The starting design was a 63-residue minibinder set against a mostly helical face of a bacterial universal stress protein.

Target sequence: MSPKKIMVPLVPSAKDLKSVHYAMSLAERLSAHVYILQQADASGLDNPLSLWMGEALLDLINSARQAGLVVSHHITHRNLEEEIVGLVRDEGIDVLVFGDDDAAGERLVLQIKPLIPSQIIQVKGKDHINYLKEEDGAR

Starting binder sequence: SVDIMALNKEELKKYLEELMKKKPKMRPYLKQILEWLEEDDDDSPWYLRFLKRVLVAMLKSFQ

The predicted pose of the binder on its target:
Amino acid sequence: MSPKKIMVPLVPSAKDLKSVHYAMSLAERLSAHVYILQQADASGLDNPLSLWMGEALLDLINSARQAGLVVSHHITHRNLEEEIVGLVRDEGIDVLVFGDDDAAGERLVLQIKPLIPSQIIQVKGKDHINYLKEEDGAR
Amino acid sequence: SVDIMALNKEELKKYLEELMKKKPKMRPYLKQILEWLEEDDDDSPWYLRFLKRVLVAMLKSFQ
């Protein structure tokens, strides 16, 4: 029996950190593996806040690993849709967890929904979880 | 010196407010961290830890 695999796609405007928290908590309960897929900011803007947030995220990932969570961290400069579909296929991702994203994030969900078998969840806040897609062929 | 990682939520709020008075160049970024802290209704320990790490990274950058 293999562990469940949970992916958290992060867009460059990564203010929605609730998706990461939800996924980590779920992984602890299920003994699941977490895949954080971070799209790099291609704008080249000198925004020191995003750099500091990136450093903080890396430290949090390292702390989660030290606490026993299996966490993979992938950074891509490519199309996020293609990377999600590829990782779902290659790793057997069971659950995708999205945050309260902007219109681009909503389009991404609509684009990938027919392409993957995975469950899709959106985290909008404490006690506010939207189930956007059921897992195909649930056993 | 202050051990930022040991602060609770209320202590962190006060520390951010004091820093904003003392460090005008950091004020826009400190204000953003404070807003994120105040928006957190979950009182999640990991999110508090995340915001503390952002603050620490910022302070290192300004040294």

All structures and binding effects described here came from computation, not from measurement.

The binder's third helix made most of the interface. Its W46 and F50 lay against a largely nonpolar patch around target L17 and L60, and its R53 formed a salt bridge with target D59. Further along, binder A57, M58, S61 and F62 gathered around target W52. From the second helix, binder Y29 also reached W52, while Q32 and W36 rested on target L49. Each new design was made from the best one so far, called the template.

The first design changed F to P at position 50, and the predicted effect was to weaken binding. Binder F50 had contacted target L17, M53, A56, L57 and L60, and with proline no reliable complex emerged. Proline removes the aromatic ring and cannot donate a helical backbone hydrogen bond, so both packing and helix shape may have suffered.

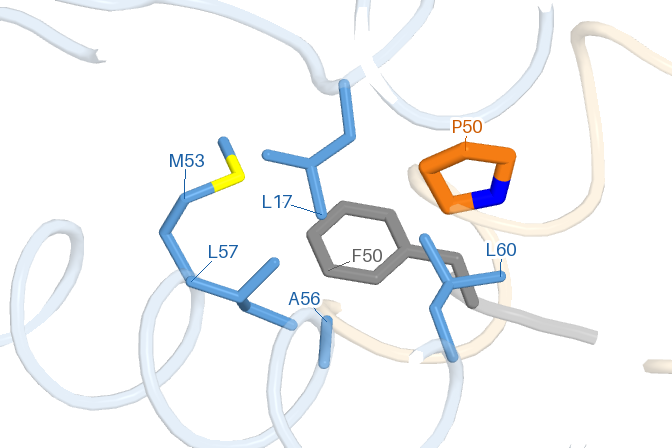
F to P at position 50, with the old side chain gray, the new one orange, and target L17, M53, A56, L57 and L60 blue. These views use one predicted model apiece and draw its polar contacts as dashes; only those that persist from model to model count as bonds in the text.

Between the template and a design with M to I at position 58, the better predicted binder was the template, by far. Binder M58 had leaned on target W52, whereas the variant could not be placed with confidence. Isoleucine is also hydrophobic, but it branches near the backbone and probably could not copy methionine's flexible fit.

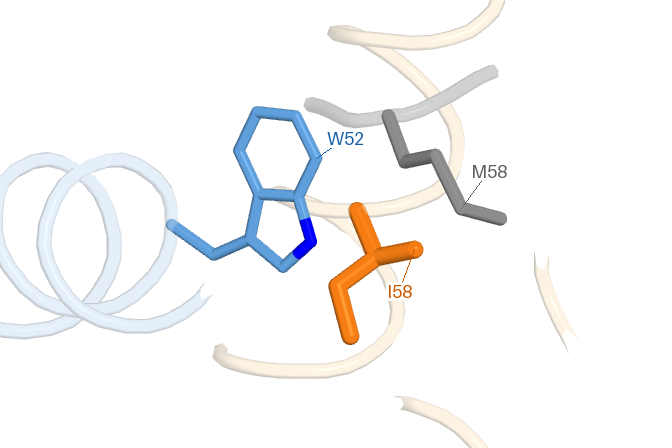
M to I at position 58, beside target W52.

Following D to R at position 42, modelled binding was reduced. This binder loop residue had only grazed target K18 and K126, and the variant's placement was uncertain. A positive charge near those lysines may have been repelled, though such slight contacts settle little.

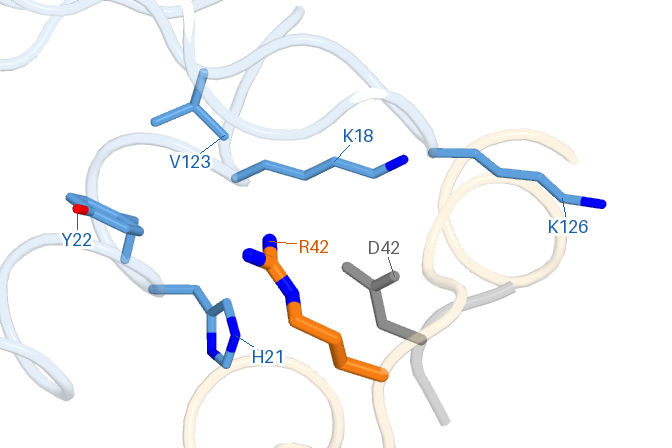
D to R at position 42, with target K18, H21, Y22, V123 and K126.

Introducing P to K at position 45 together with A to L at position 57 gave tighter predicted binding. Binder P45 had lacked a steady partner, but K45 formed a salt bridge with target E28. The larger L57 kept alanine's contacts with target W52 and E55 and added A56, which binder V54 ceased to touch. Binder W46, Y47 and F50 also gained contacts. Either mutation could have been responsible, and both entered the template.

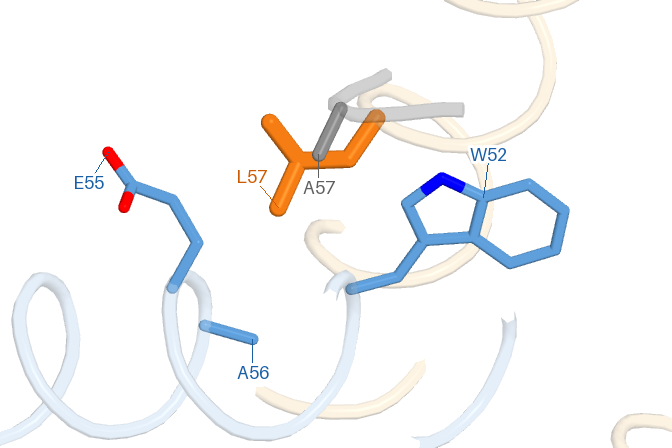
A to L at position 57, with target W52, E55 and A56.

With R to H at position 49 and S to P at position 61, engagement with the target was predicted to fade sharply. Binder R49 had hydrogen-bonded to target S63, and binder S61 had touched target W52. No trustworthy arrangement was found for the variant. Proline may have disturbed the end of the helix, but its effect could not be separated from histidine's.

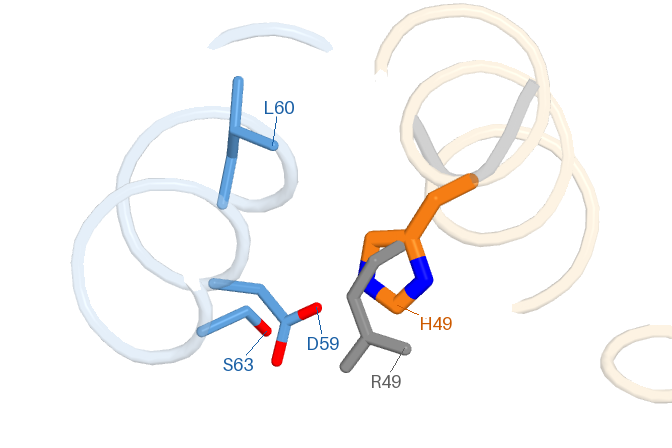
R to H at position 49, with the variant overlaid on the earlier design's pose beside target D59, L60 and S63.

The computed effect of E to Q at position 39 plus D to N at position 40 was to leave binding about as it was. Binder E39 had sat near the like-charged target D16, while Q39 hydrogen-bonded to target K18 and, backbone to backbone, to K126. Position 40 remained at the fringe, and binder S44 gained a hydrogen bond to target S25. These new bonds brought no net benefit, so the template stayed.

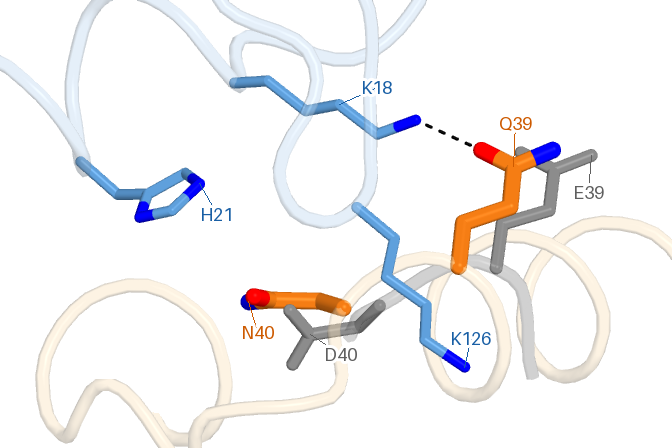
E to Q at position 39 and D to N at position 40, with target K18, H21 and K126.

Of the template and a design with W to F at position 46, the template was expected to bind better. Binder W46 had spanned target H21, M24, E28, L60, S63, A64 and L69, with a hydrogen bond to E28. Phenylalanine, smaller and lacking the ring NH, kept only H21 and L60. Binder K45 also lost its salt bridge, suggesting that this end of the helix had loosened.

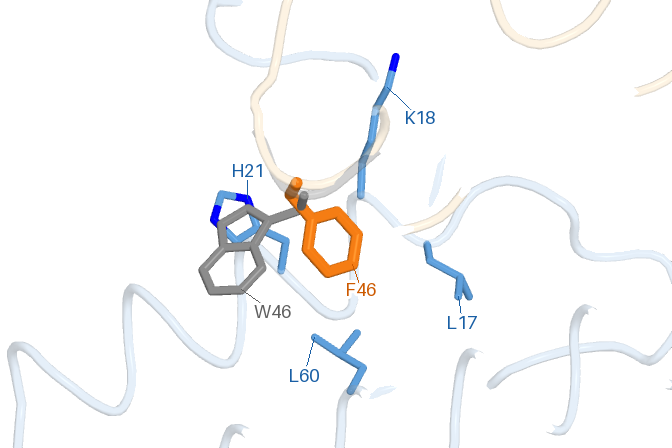
W to F at position 46, with the old binder overlaid on the new pose beside target L17, K18, H21 and L60.

After M to Y at position 58, predicted binding was greatly reduced. Methionine's contact with target W52 gave way to a complex too uncertain to interpret. Aromatic rings can stack on tryptophan, but this one may have been too bulky and rigid for the space.

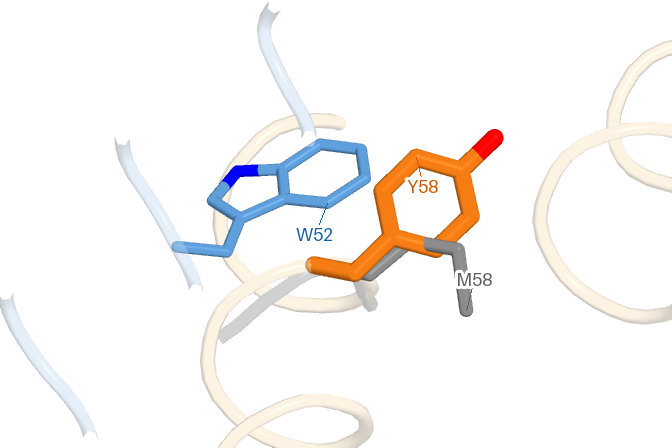
M to Y at position 58, with the variant overlaid on the earlier design's pose beside target W52.

When R to F at position 49 was introduced, modelled binding became far tighter. Arginine had contacted only target S63, whereas phenylalanine gave up the hydrogen bond there and lay across target D59, L60 and S63. The ring plausibly extended the hydrophobic interface by covering L60. Elsewhere, binder S44 gained a hydrogen bond to target H21, while binder W46 and F50 shed some packing. This design became the template.

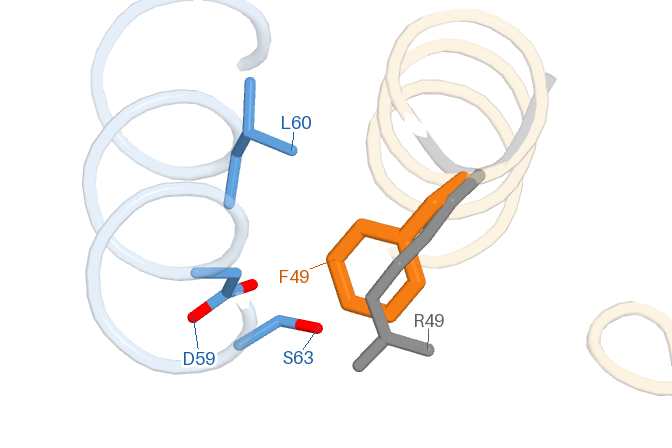
R to F at position 49, with target D59, L60 and S63.

With Y to E at position 47, engagement was predicted to intensify. Binder Y47 had rested against target K18 and H21 and hydrogen-bonded to the backbone of target D16. Glutamate kept the H21 contact and formed a salt bridge with K18, so charge pairing seemed to suit this polar edge better than a ring. Binder F50 regained target H21, although binder V54 lost target M53. The mutation was carried forward.

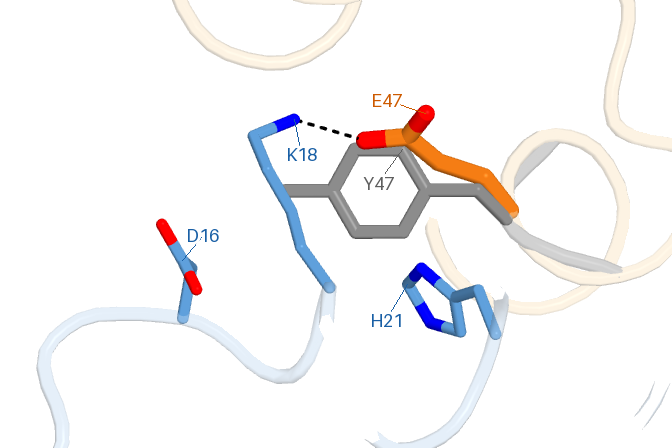
Y to E at position 47, with target D16, K18 and H21.

On this template, what M to Y at position 58 did to predicted binding was weaken it greatly. Tyrosine touched target W52, as methionine had, but binder F62 lost its own contact with that ring. New contacts from binder I33, W36 and D41 did not compensate. As with isoleucine, the likely problem was shape, here perhaps through crowding of a neighbour.

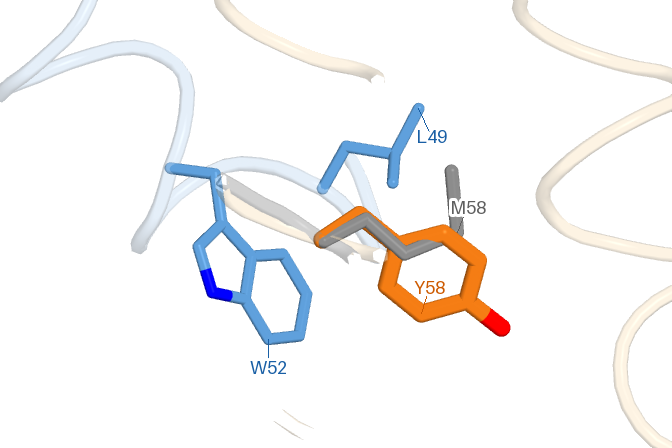
M to Y at position 58, with target L49 and W52.

Set against a design with W to Y at position 36 and F to R at position 62, the template was the better predicted binder. Binder W36 had covered target L49 and M53, while Y36 left them and hydrogen-bonded around target L17, K18 and H21. Binder R62 found no lasting partner, and both it and S61 were off target W52. Lost nonpolar packing probably outweighed the polar gains, though neither mutation was tested alone.

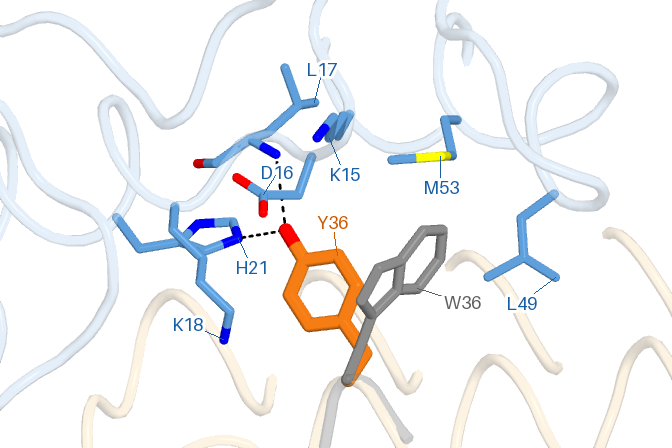
W to Y at position 36, with target K15, D16, L17, K18, H21, L49 and M53.

Following S to D at position 44, computed binding was essentially unaltered. The binder's loop serine had only brushed target H21 and S25. Aspartate hydrogen-bonded to S25, and binder D40 gained a salt bridge with target K18 and contacts with K126. Exposed polar groups trade away water to pair up, which may explain the lack of gain. The mutation was not kept.

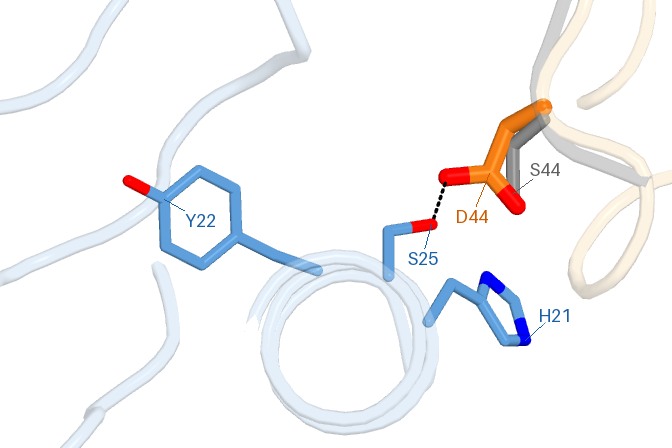
S to D at position 44, with target H21, Y22 and S25.

Introducing E to D at position 39 and K to R at position 60 left predicted binding steady and the template in place. The shorter D39 kept contact with target K18, no longer sat close to target D16, and made a backbone hydrogen bond with target K126. Neither residue at binder position 60 engaged the target consistently.

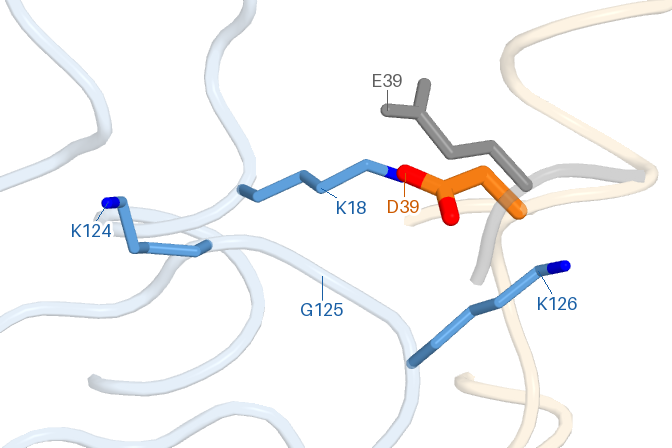
E to D at position 39, with target K18, K124, G125 and K126.

With D to N at position 41, engagement was expected to remain much the same. Binder D41 had scarcely reached target K126, whereas N41 hydrogen-bonded to the backbone of target G125, K126 and D127. The contacts did not explain why this brought no advantage, and the template was retained.

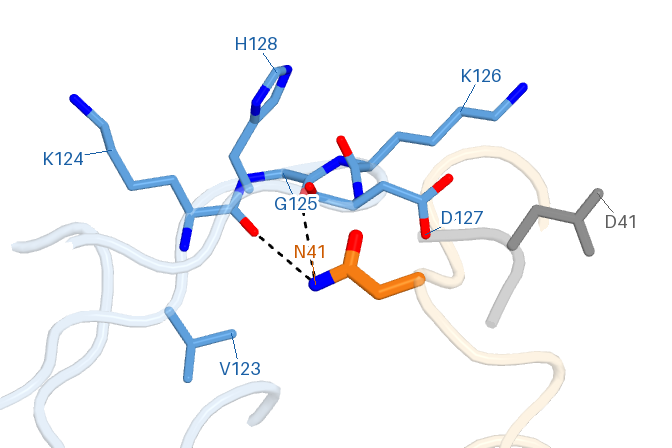
D to N at position 41, with the old binder overlaid on the new pose beside target V123, K124, G125, K126, D127 and H128.

Applied to the current template, W to F at position 46 left modelled binding about as it was. Phenylalanine lost target A64 and the hydrogen bond to E28, but still lay against target H21, M24, S25, E28, L60 and L69, and the salt bridge from binder K45 survived. Binder F49 and E47, acquired since the earlier attempt, may have steadied the helix enough to tolerate a smaller ring. The cost of a mutation thus depended on its background. The template kept W46.

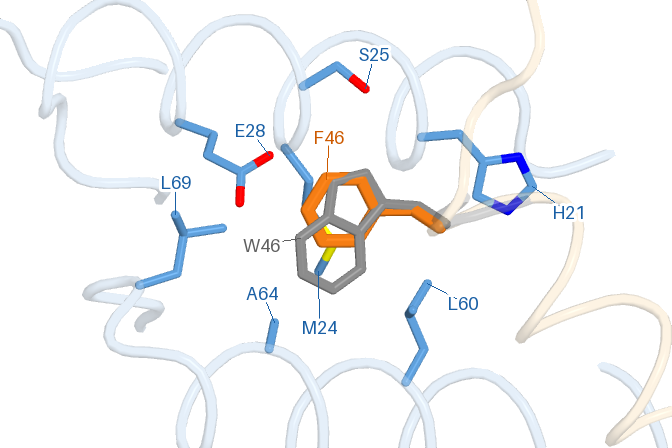
W to F at position 46, with target H21, M24, S25, E28, L60, A64 and L69.

Between the template and a design with only E to D at position 39, neither was the clearly better predicted binder. Aspartate exchanged the unfavorable closeness to target D16 for a salt bridge with target K18. That looked helpful chemically, yet every design altering position 39 came out about level, suggesting that it contributed little. Binder E39 stayed.

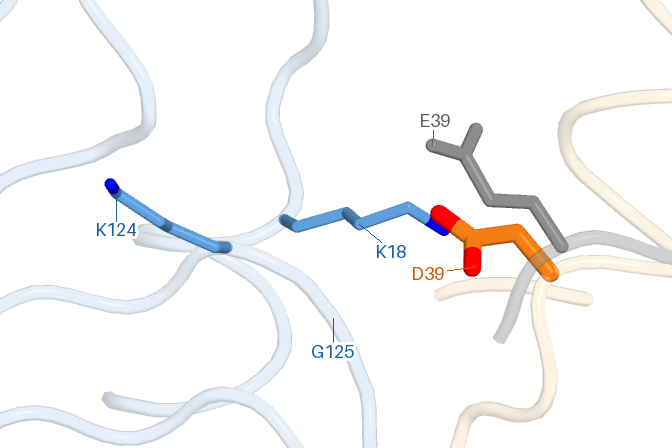
E to D at position 39, with target K18, K124 and G125.

After W to F at position 46 combined with S to D at position 61, predicted binding was largely unchanged. Binder F46 kept much of tryptophan's packing, though not target E28 or A64, and binder F50 reached target L57. Binder D61 preserved serine's contact with target W52 and added a hydrogen bond to it. Since F46 alone had been neutral on this template, D61 apparently added little, and neither was adopted.

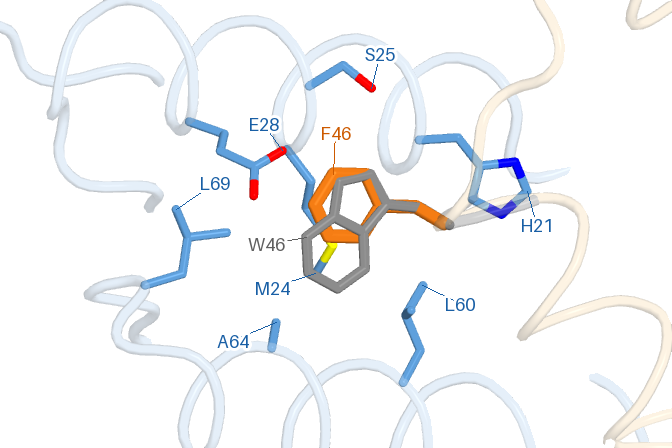
W to F at position 46, shown among target H21, M24, S25, E28, L60, A64 and L69.

The best design overall combined P to K at position 45, Y to E at position 47, R to F at position 49 and A to L at position 57. It was predicted to bind far better than the starting design, with a confidently modelled interface.

Final binder sequence: SVDIMALNKEELKKYLEELMKKKPKMRPYLKQILEWLEEDDDDSKWELFFLKRVLVLMLKSFQ

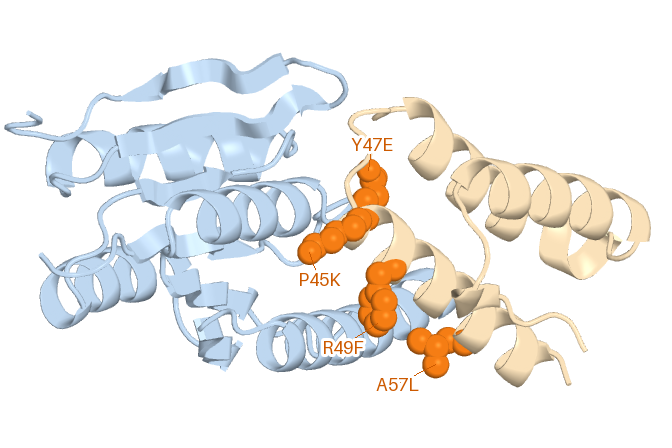
The whole final complex, with the target pale blue, the binder pale orange and the side chains that differ from the start as orange spheres.

For this target, the predictions favored a helix with a broad nonpolar face and matching charges along its edges. At the center were binder F50, against target L17, M53 and A56, and F49, over target L60. Position 46 carried an aromatic ring, with tryptophan more dependable across templates than phenylalanine. Target W52 was enclosed by binder Y29, L57, M58, S61 and F62, with flexible methionine strongly preferred to isoleucine or tyrosine at 58, while binder W36 covered target L49 and M53. At the edges, binder E47 paired with target K18, K45 with target E28, and R53 with target D59, although the benefit of K45 was never separated from that of L57.

The predictions disfavored designs with proline at position 50 or 61, arginine at 42, or lost packing at 36 and 62 together. Extra polar contacts from positions 39 to 44 made little difference, whereas the largest predicted gain came from placing an aromatic ring at position 49, beside the existing hydrophobic interface.